# Changing a minibinder against a recombinase family protein

The target was a recombinase family protein from Dermacoccus.

Target sequence: MARPQVTTYGYARVSTDKQRASLDTQREALVSRGIEARHVYADVCSGAKKSRPEFDALVRAVDDGDVIVCSKIDRLGRTMFETMETVLDLAQRGVVVETDDMGVLDPHSAAGEAQINLMLAFAQFERRRLIERTNEGVARARAQGKKLGRPTKVTPSLRSAMIAAHESGMSISEIARLHGMSRDTVRRALSGSRPTP

Starting binder sequence: SLSKEQKEGIENFKKRIKEAEGNEEDKKEAEEALDTLLEKGEEITEKEAIEILEKVQKFLEDVELTGEIEDKLQFLFFMLLKLVQ

The predicted pose of the binder on its target:
Amino acid sequence: MARPQVTTYGYARVSTDKQRASLDTQREALVSRGIEARHVYADVCSGAKKSRPEFDALVRAVDDGDVIVCSKIDRLGRTMFETMETVLDLAQRGVVVETDDMGVLDPHSAAGEAQINLMLAFAQFERRRLIERTNEGVARARAQGKKLGRPTKVTPSLRSAMIAAHESGMSISEIARLHGMSRDTVRRALSGSRPTP
Amino acid sequence: SLSKEQKEGIENFKKRIKEAEGNEEDKKEAEEALDTLLEKGEEITEKEAIEILEKVQKFLEDVELTGEIEDKLQFLFFMLLKLVQ
């Protein structure tokens, strides 16, 4: 059957620090590679905001066989774990991802299948490491609270561990069970770090 | 074969692992896995790449998380992704 035209998209991203000029450089590099300017998506991520509206639009626009080009793979997520989940989600949809540091991940190729298997193995180990790190934070908070004799609720270090776990994909229910707290307590601990809808 | 930058990156990661406090058996296995990568280079198979990654990550389970360690793990991971093509 005839397939729709394959479209190549570009994605660029910078923080709000000194990197705004770098965004123009990234866009120009993508266009110089033959990507149409209208297919280049770009985000400026500022402050504590985690919003990537252009990336979200790009993810909705791509279809099986399309290509996303980005200069570095870390543009696709804020952590290595988030980046891997994003690339895996795109690969499962048949989307080719190309970066200068990773190369080409084509889910339709034997090489792409090998790369996906590596990414799955990595993600499983990283998830386990994040759970272990959260357990250590809880143990330290309990010891510190018992040593001081003060009642301990959610300390700043415990809150930071919960945030890291949640940002790495752990559900609120898992975090609550791990820390021996209610889901409402976990939701309240996370609310100060999440942007409002 | 591996580039000079790739070889230096692997050697630097081995040095960091050797200096780190952790389970000594896991440390030895992680170092040997990186030696296998140095020896085989571009001939690394998918199975071997997964085994190398698993051994390094197993050692790192007992190591305090730092930005430096995450950077070195990221370097190794992307190198392996490029090699298994």

All structures and binding changes described here were predicted by computation, and none was observed in an experiment.

## 1. L53Q/Q74L

The starting design served as the first reference. Its L53, on helix 3, rested against target F122, and its Q74, on helix 4, against target M80. Versus the reference, L53Q/Q74L was predicted to bind far worse. The variant could not be placed reliably on the target. Putting a polar amide where leucine had met an aromatic ring was a plausible cause, but the two changes were not tested separately.

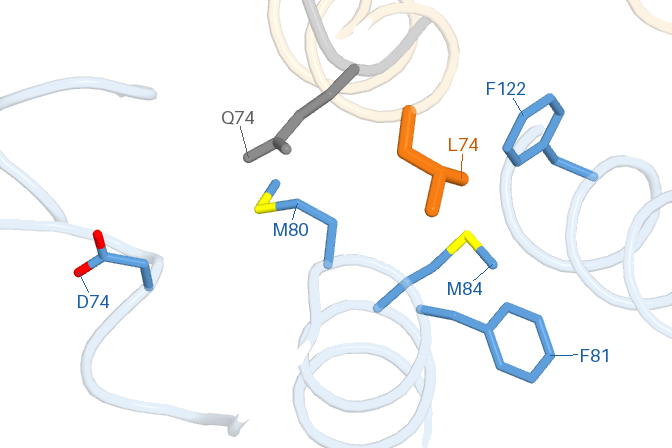
Q74L near target M80, F81 and M84, with the old side chain gray, the new one orange and target residues blue. These views use one predicted model apiece and draw its polar contacts as dashes; only those that persist from model to model count as bonds in the text.

## 2. E61P

Binder E61, on helix 3, formed a salt bridge with target R128. The E61P change severely compromised predicted affinity, and no trustworthy binding geometry emerged. Proline lacks the backbone amide hydrogen that helices use for hydrogen bonding, so it may have distorted this part of helix 3.

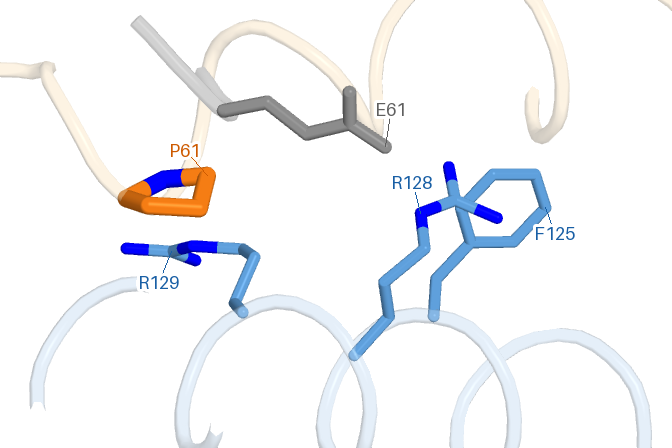
E61P, with the variant overlaid on the earlier pose, beside target F125, R128 and R129.

## 3. E61R/E70R

This variant reversed two binder charges: E61, the partner of target R128, and E70, which grazed target M80 from helix 4. For predicted binding, E61R/E70R was about neutral. R61 made a hydrogen bond involving backbone with target R133, R70 found no consistent partner, and binder F78 gained contact with target M102. The salt bridge appeared dispensable, although the new contacts might have offset its loss.

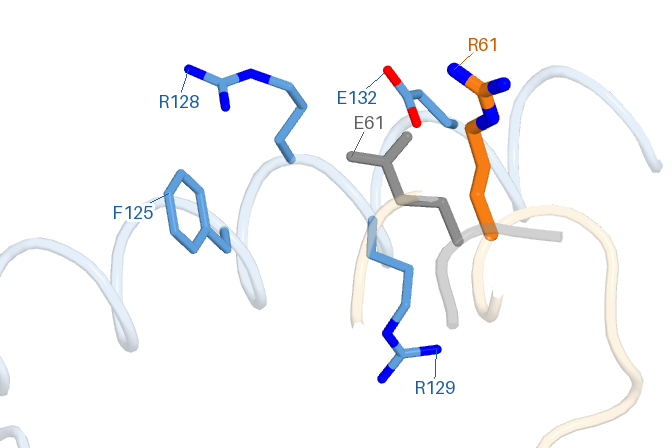
E61R with target F125, R128, R129 and E132.

## 4. L80F/L81V

On binder helix 4, L80 only brushed target L118, whereas L81 nestled among target M102, Q115, L118 and M119 and had a backbone hydrogen bond with Q115. Applied to the reference, L80F/L81V strongly disfavored modelled binding.

F80 settled against target L118, while V81 lost both that contact and the hydrogen bond. Gains elsewhere, including binder L53 against target F125, did not compensate. Valine is shorter than leucine and less comfortable in a helix, which made L81V the likelier culprit, though the bulky F80 could also have contributed.

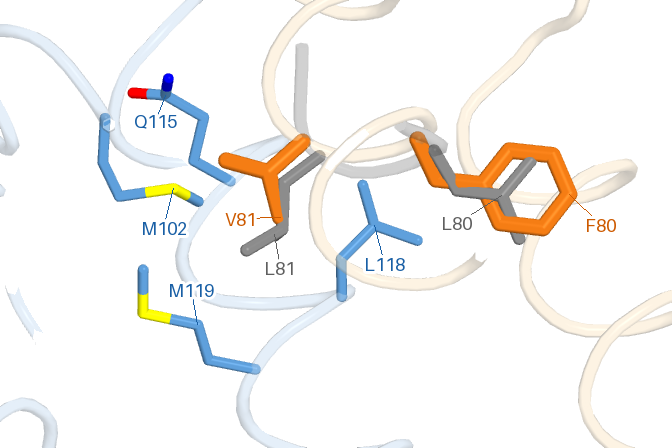
L80F/L81V, with the old binder overlaid on the new pose, among target M102, Q115, L118 and M119.

## 5. E46Y

Binder E46, on helix 3, lay against target A114 and N117 and hydrogen-bonded to the latter. With E46Y, the binder was expected to bind less tightly. Tyrosine kept both neighbors but lost the hydrogen bond, and binder Q57 slipped off target F122. Filling the space was apparently no substitute for a carboxylate that could accept a hydrogen bond.

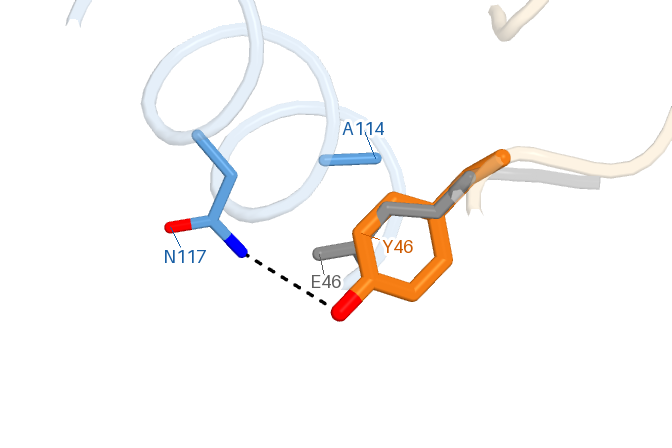
E46Y beside target A114 and N117.

## 6. E61Q

This change removed the charge that paired binder E61 with target R128, while preserving side-chain length. Versus the reference, E61Q was predicted to bind about equally well. Q61 leaned on target R129, binder D62 approached the similarly charged target E136, and binder V84 lost contact with target L118. The salt bridge again seemed unnecessary, suggesting that proline's earlier penalty came from the backbone.

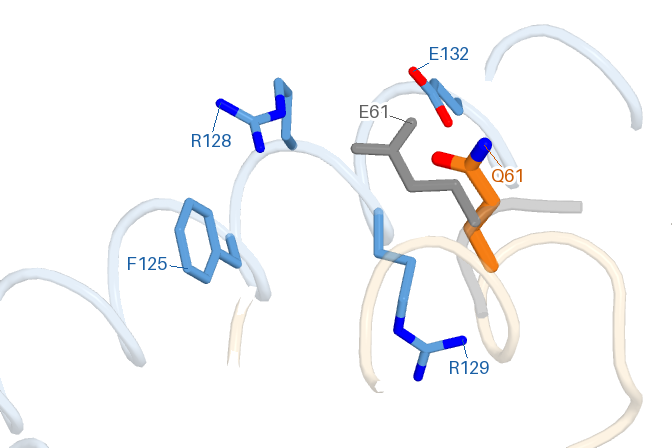
E61Q near target F125, R128, R129 and E132.

## 7. F77K

Binder F77 projected from helix 4 into a hydrophobic patch formed by target M84, L118, M119 and F122. The F77K change largely spared computed affinity.

Of those partners, lysine kept only F122, but it added a salt bridge to target E126. Binder L53 gained target F125 and binder F78 gained target T83 and M102, while binder Q57 and L73 left F122. Lysine's hydrocarbon stem and charged tip, together with these shifts, probably made up for the ring. The reference kept F77.

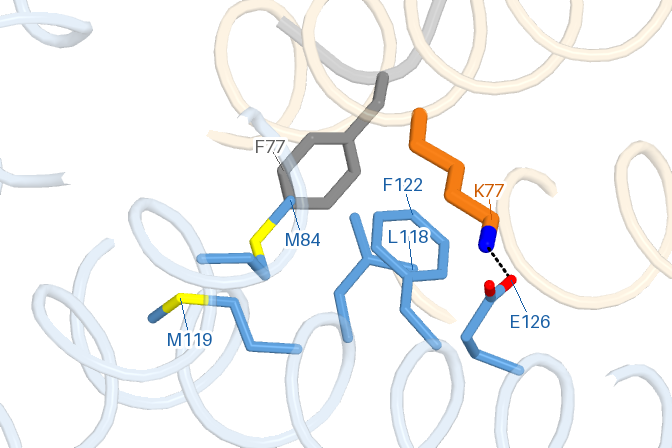
F77K with target M84, L118, M119, F122 and E126.

## 8. E54P/E61D

Both changes fell on binder helix 3, where E54 lay against target F125 and E61 paired with target R128. For predicted binding, E54P/E61D was highly detrimental. The modelled complex was too uncertain for its contacts to be read. Since position 61 had accepted arginine and glutamine, a proline disrupting the middle of the helix was the stronger suspect, although aspartate was never tested alone.

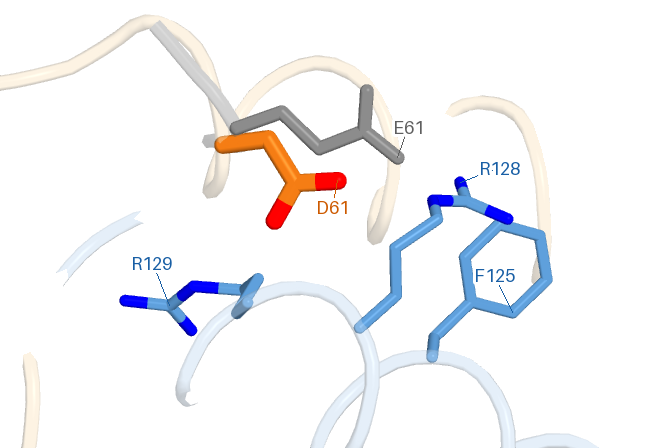
E61D, with the variant superimposed on the earlier pose, near target F125, R128 and R129.

## 9. L73Q

Binder L73, on helix 4, touched the ring of target F122. Applied to the reference, L73Q heavily disfavored computed binding, leaving no dependable pose. Glutamine is close to leucine in size, so polarity was the likely problem. Because F77K had lost this same contact without penalty, the cost may have come from burying an amide or unsettling the binder's own fold.

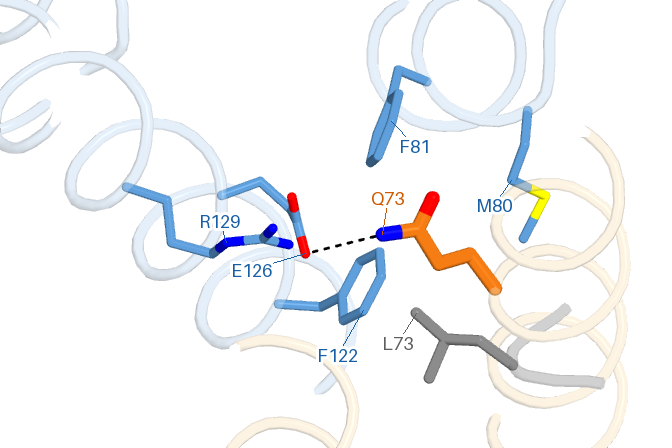
L73Q among target M80, F81, F122, E126 and R129.

## 10. E70N

Binder E70 made only glancing contact with target M80. With E70N, the binder was expected to bind about as tightly. N70 skimmed target R129, and binder Q85 gained a hydrogen bond to the backbone of target M102, while binder A49 and V84 lost target L118. As with arginine earlier, position 70 seemed too peripheral to matter much.

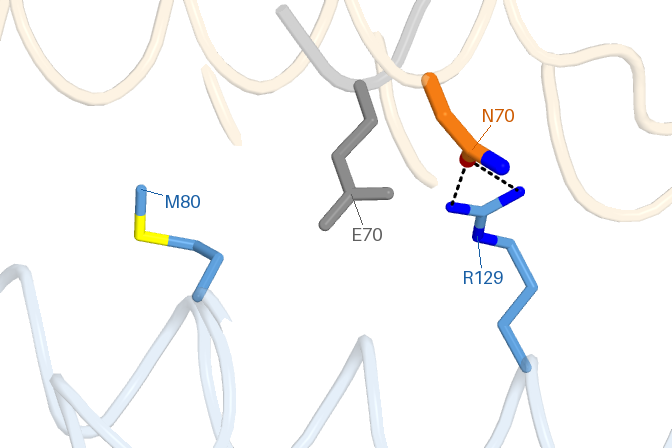
E70N with target M80 and R129.

## 11. Q57H

Binder Q57, on helix 3, sat against target F122 and F125. Versus the reference, Q57H was predicted to bind better. Histidine kept both aromatic neighbors and added packing and a hydrogen bond with target E126. Binder I50 and L53 also reached target F125, and binder F77 reached target M80.

A flat ring able to donate a hydrogen bond plausibly suited this boundary between aromatic and acidic residues. Q57H was carried forward as the new reference.

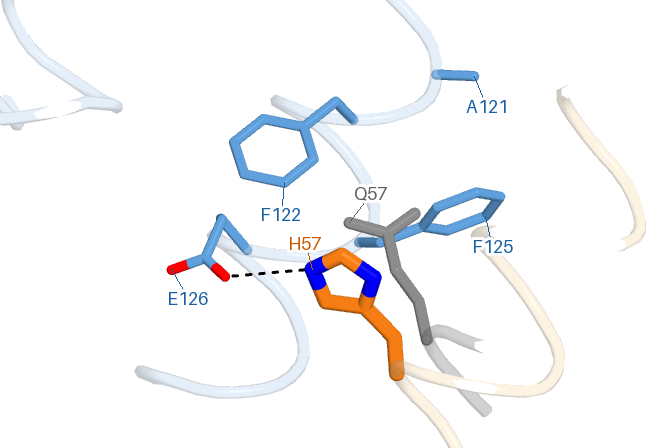
Q57H beside target A121, F122, F125 and E126.

## 12. E54K

Binder E54 rested on target F125 in the new reference. The E54K change left predicted affinity essentially intact. Lysine maintained that contact, although binder F77 lost target M80. Both glutamate and lysine have methylene groups that can lie against a ring, which may explain why the sign of the charge mattered little.

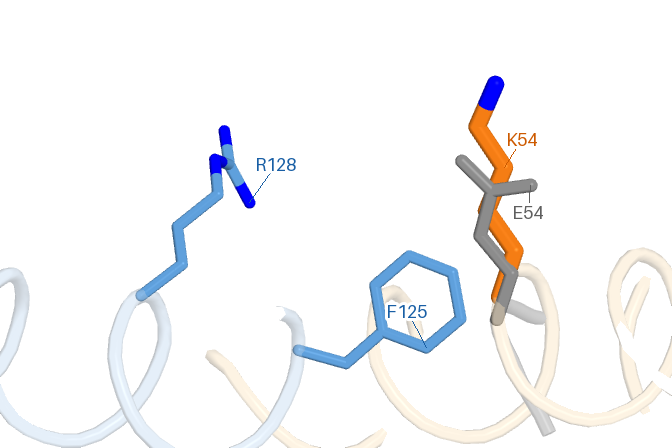
E54K near target F125 and R128.

## 13. F77H/L80I

Binder F77 now contacted target M80, M84, M119 and F122, while binder L80 scarcely reached target L118. For modelled binding, F77H/L80I was detrimental.

H77 lost M119 but kept the other partners, and I80 pressed against L118. Binder A49 and L53 lost their own contacts with L118, and binder I50 lost target F125. Histidine may have brought polarity into the patch without lysine's compensating salt bridge, or isoleucine may have displaced helix 3. The paired changes left both explanations open.

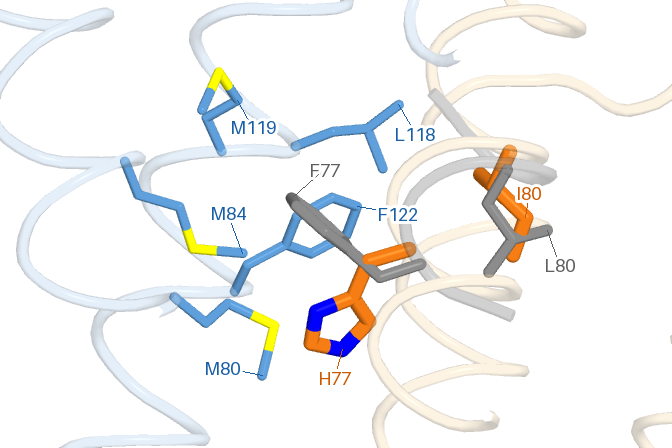
F77H/L80I with target M80, M84, L118, M119 and F122.

## 14. L60S

Binder L60, on helix 3, lightly brushed target R129. Applied to the reference, L60S was roughly neutral for predicted binding. Serine kept that faint contact, while binder A49 lost target L118 and binder L73 lost target F122. A large hydrophobic side chain seemed unnecessary at this edge of the interface.

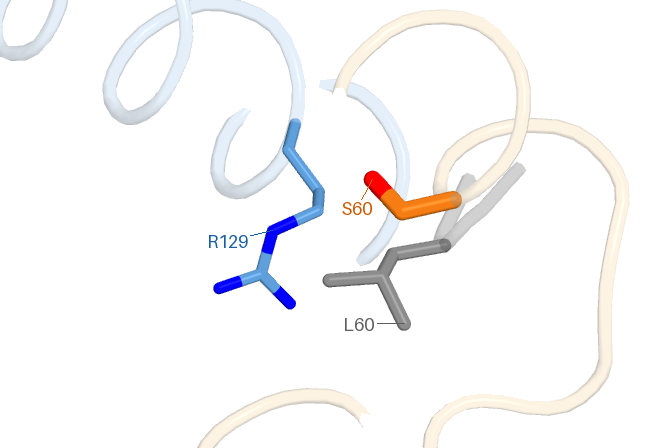
L60S beside target R129.

## 15. E46R

This change replaced binder E46, which touched target A114 and hydrogen-bonded to target N117. With E46R, the binder was expected to bind less tightly. Arginine, like tyrosine, stayed against both residues but lost the hydrogen bond. Two quite different replacements thus shared one loss and one outcome, strengthening the inference that the bond mattered.

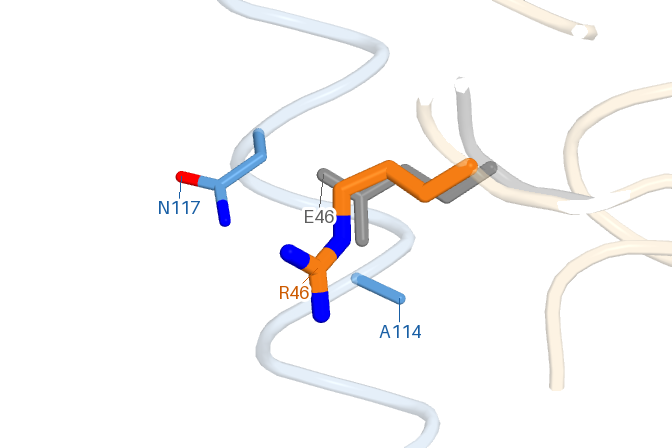
E46R with target A114 and N117.

## 16. L60E

Here an acidic residue replaced binder L60, a marginal neighbor of target R129. Versus the reference, L60E was predicted to bind about equally well. E60 came near the negative target E126 but formed a backbone hydrogen bond with target R133. Binder F78 gained target M102, and binder K82 hydrogen-bonded to the backbone of target D101. Repulsion and new contacts may have cancelled, or each may have counted for little.

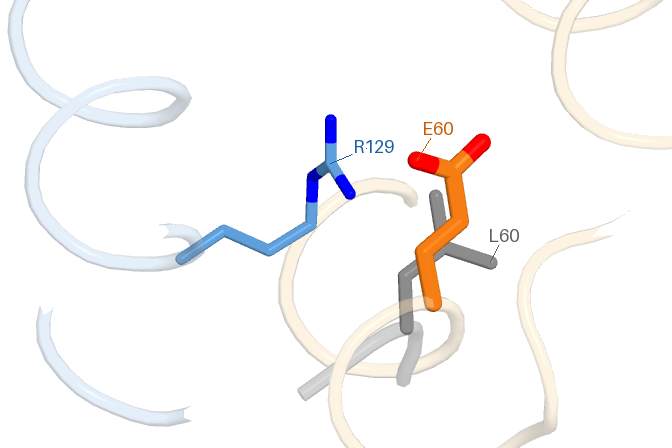
L60E near target R129.

## 17. I50T

Binder I50, on helix 3, fitted against target L118, A121 and F125. The I50T change had little effect on computed affinity. The smaller, more polar threonine retained only F125, and binder F77 lost target M80. The contacts did not explain why these losses were tolerated. The reference still carried Q57H alone.

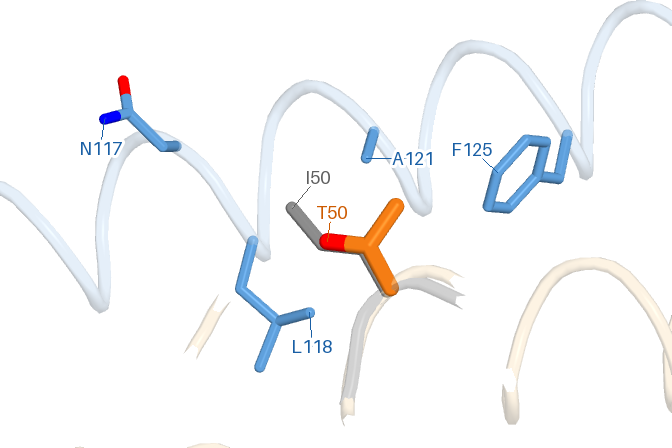
I50T among target N117, L118, A121 and F125.

## 18. F77V/V84L

On binder helix 4, F77 contacted target M80, M84, M119 and F122, and V84 contacted target A114, Q115 and L118. For predicted binding, F77V/V84L was beneficial.

V77 kept target M84 and F122, while L84 retained all of its predecessor's partners. Binder E54 gained a salt bridge with target R128, binder F78 met target M84, and binder K82 hydrogen-bonded to the backbone of target D100. Binder A49 lost target L118. Less bulk at one site and more at the other may have let the helices seat better, but neither change could be credited alone. Both were kept.

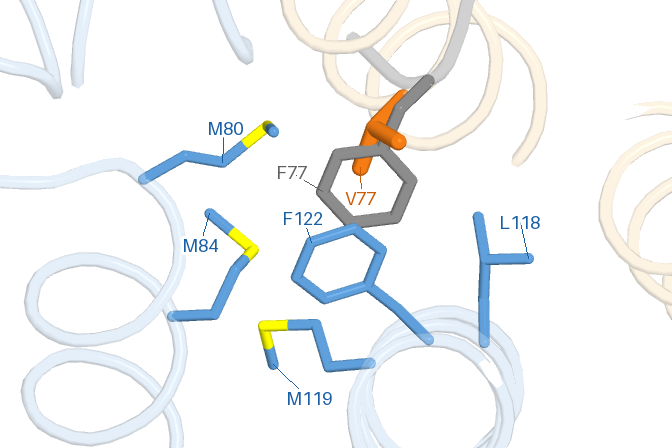
F77V with target M80, M84, L118, M119 and F122.

## What the predictions favored

The best design was Q57H/F77V/V84L, which had a confidently modelled interface and was predicted to bind better than the starting design.

Final binder sequence: SLSKEQKEGIENFKKRIKEAEGNEEDKKEAEEALDTLLEKGEEITEKEAIEILEKVHKFLEDVELTGEIEDKLQFLVFMLLKLLQ

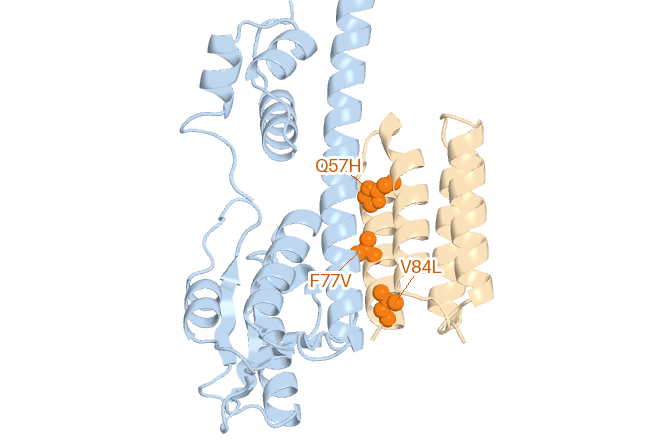
The final complex, with the target pale blue, the binder pale orange and side chains that differ from the start as orange spheres.

The predictions favored a binder whose helices 3 and 4 covered the hydrophobic target surface around M80, M84, L118, M119, F122 and F125. Binder L53, L73, F78 and L81 supplied much of that nonpolar cover, with the compact V77 and longer L84 favored as a pair. Two polar contacts were also preferred: a hydrogen-bonding glutamate at binder position 46 for target N117, and histidine at binder position 57, against the target's aromatic rings and E126.

Binder positions 60, 61 and 70 accepted varied polar or charged residues, while 54 tolerated lysine and 50 threonine. The predictions argued against proline in helix 3, glutamine at 73, and tyrosine or arginine at 46. Less certainly, because the changes came in pairs, they also discouraged a polar residue at 53, histidine at 77, a shorter side chain at 81 and replacement of L80.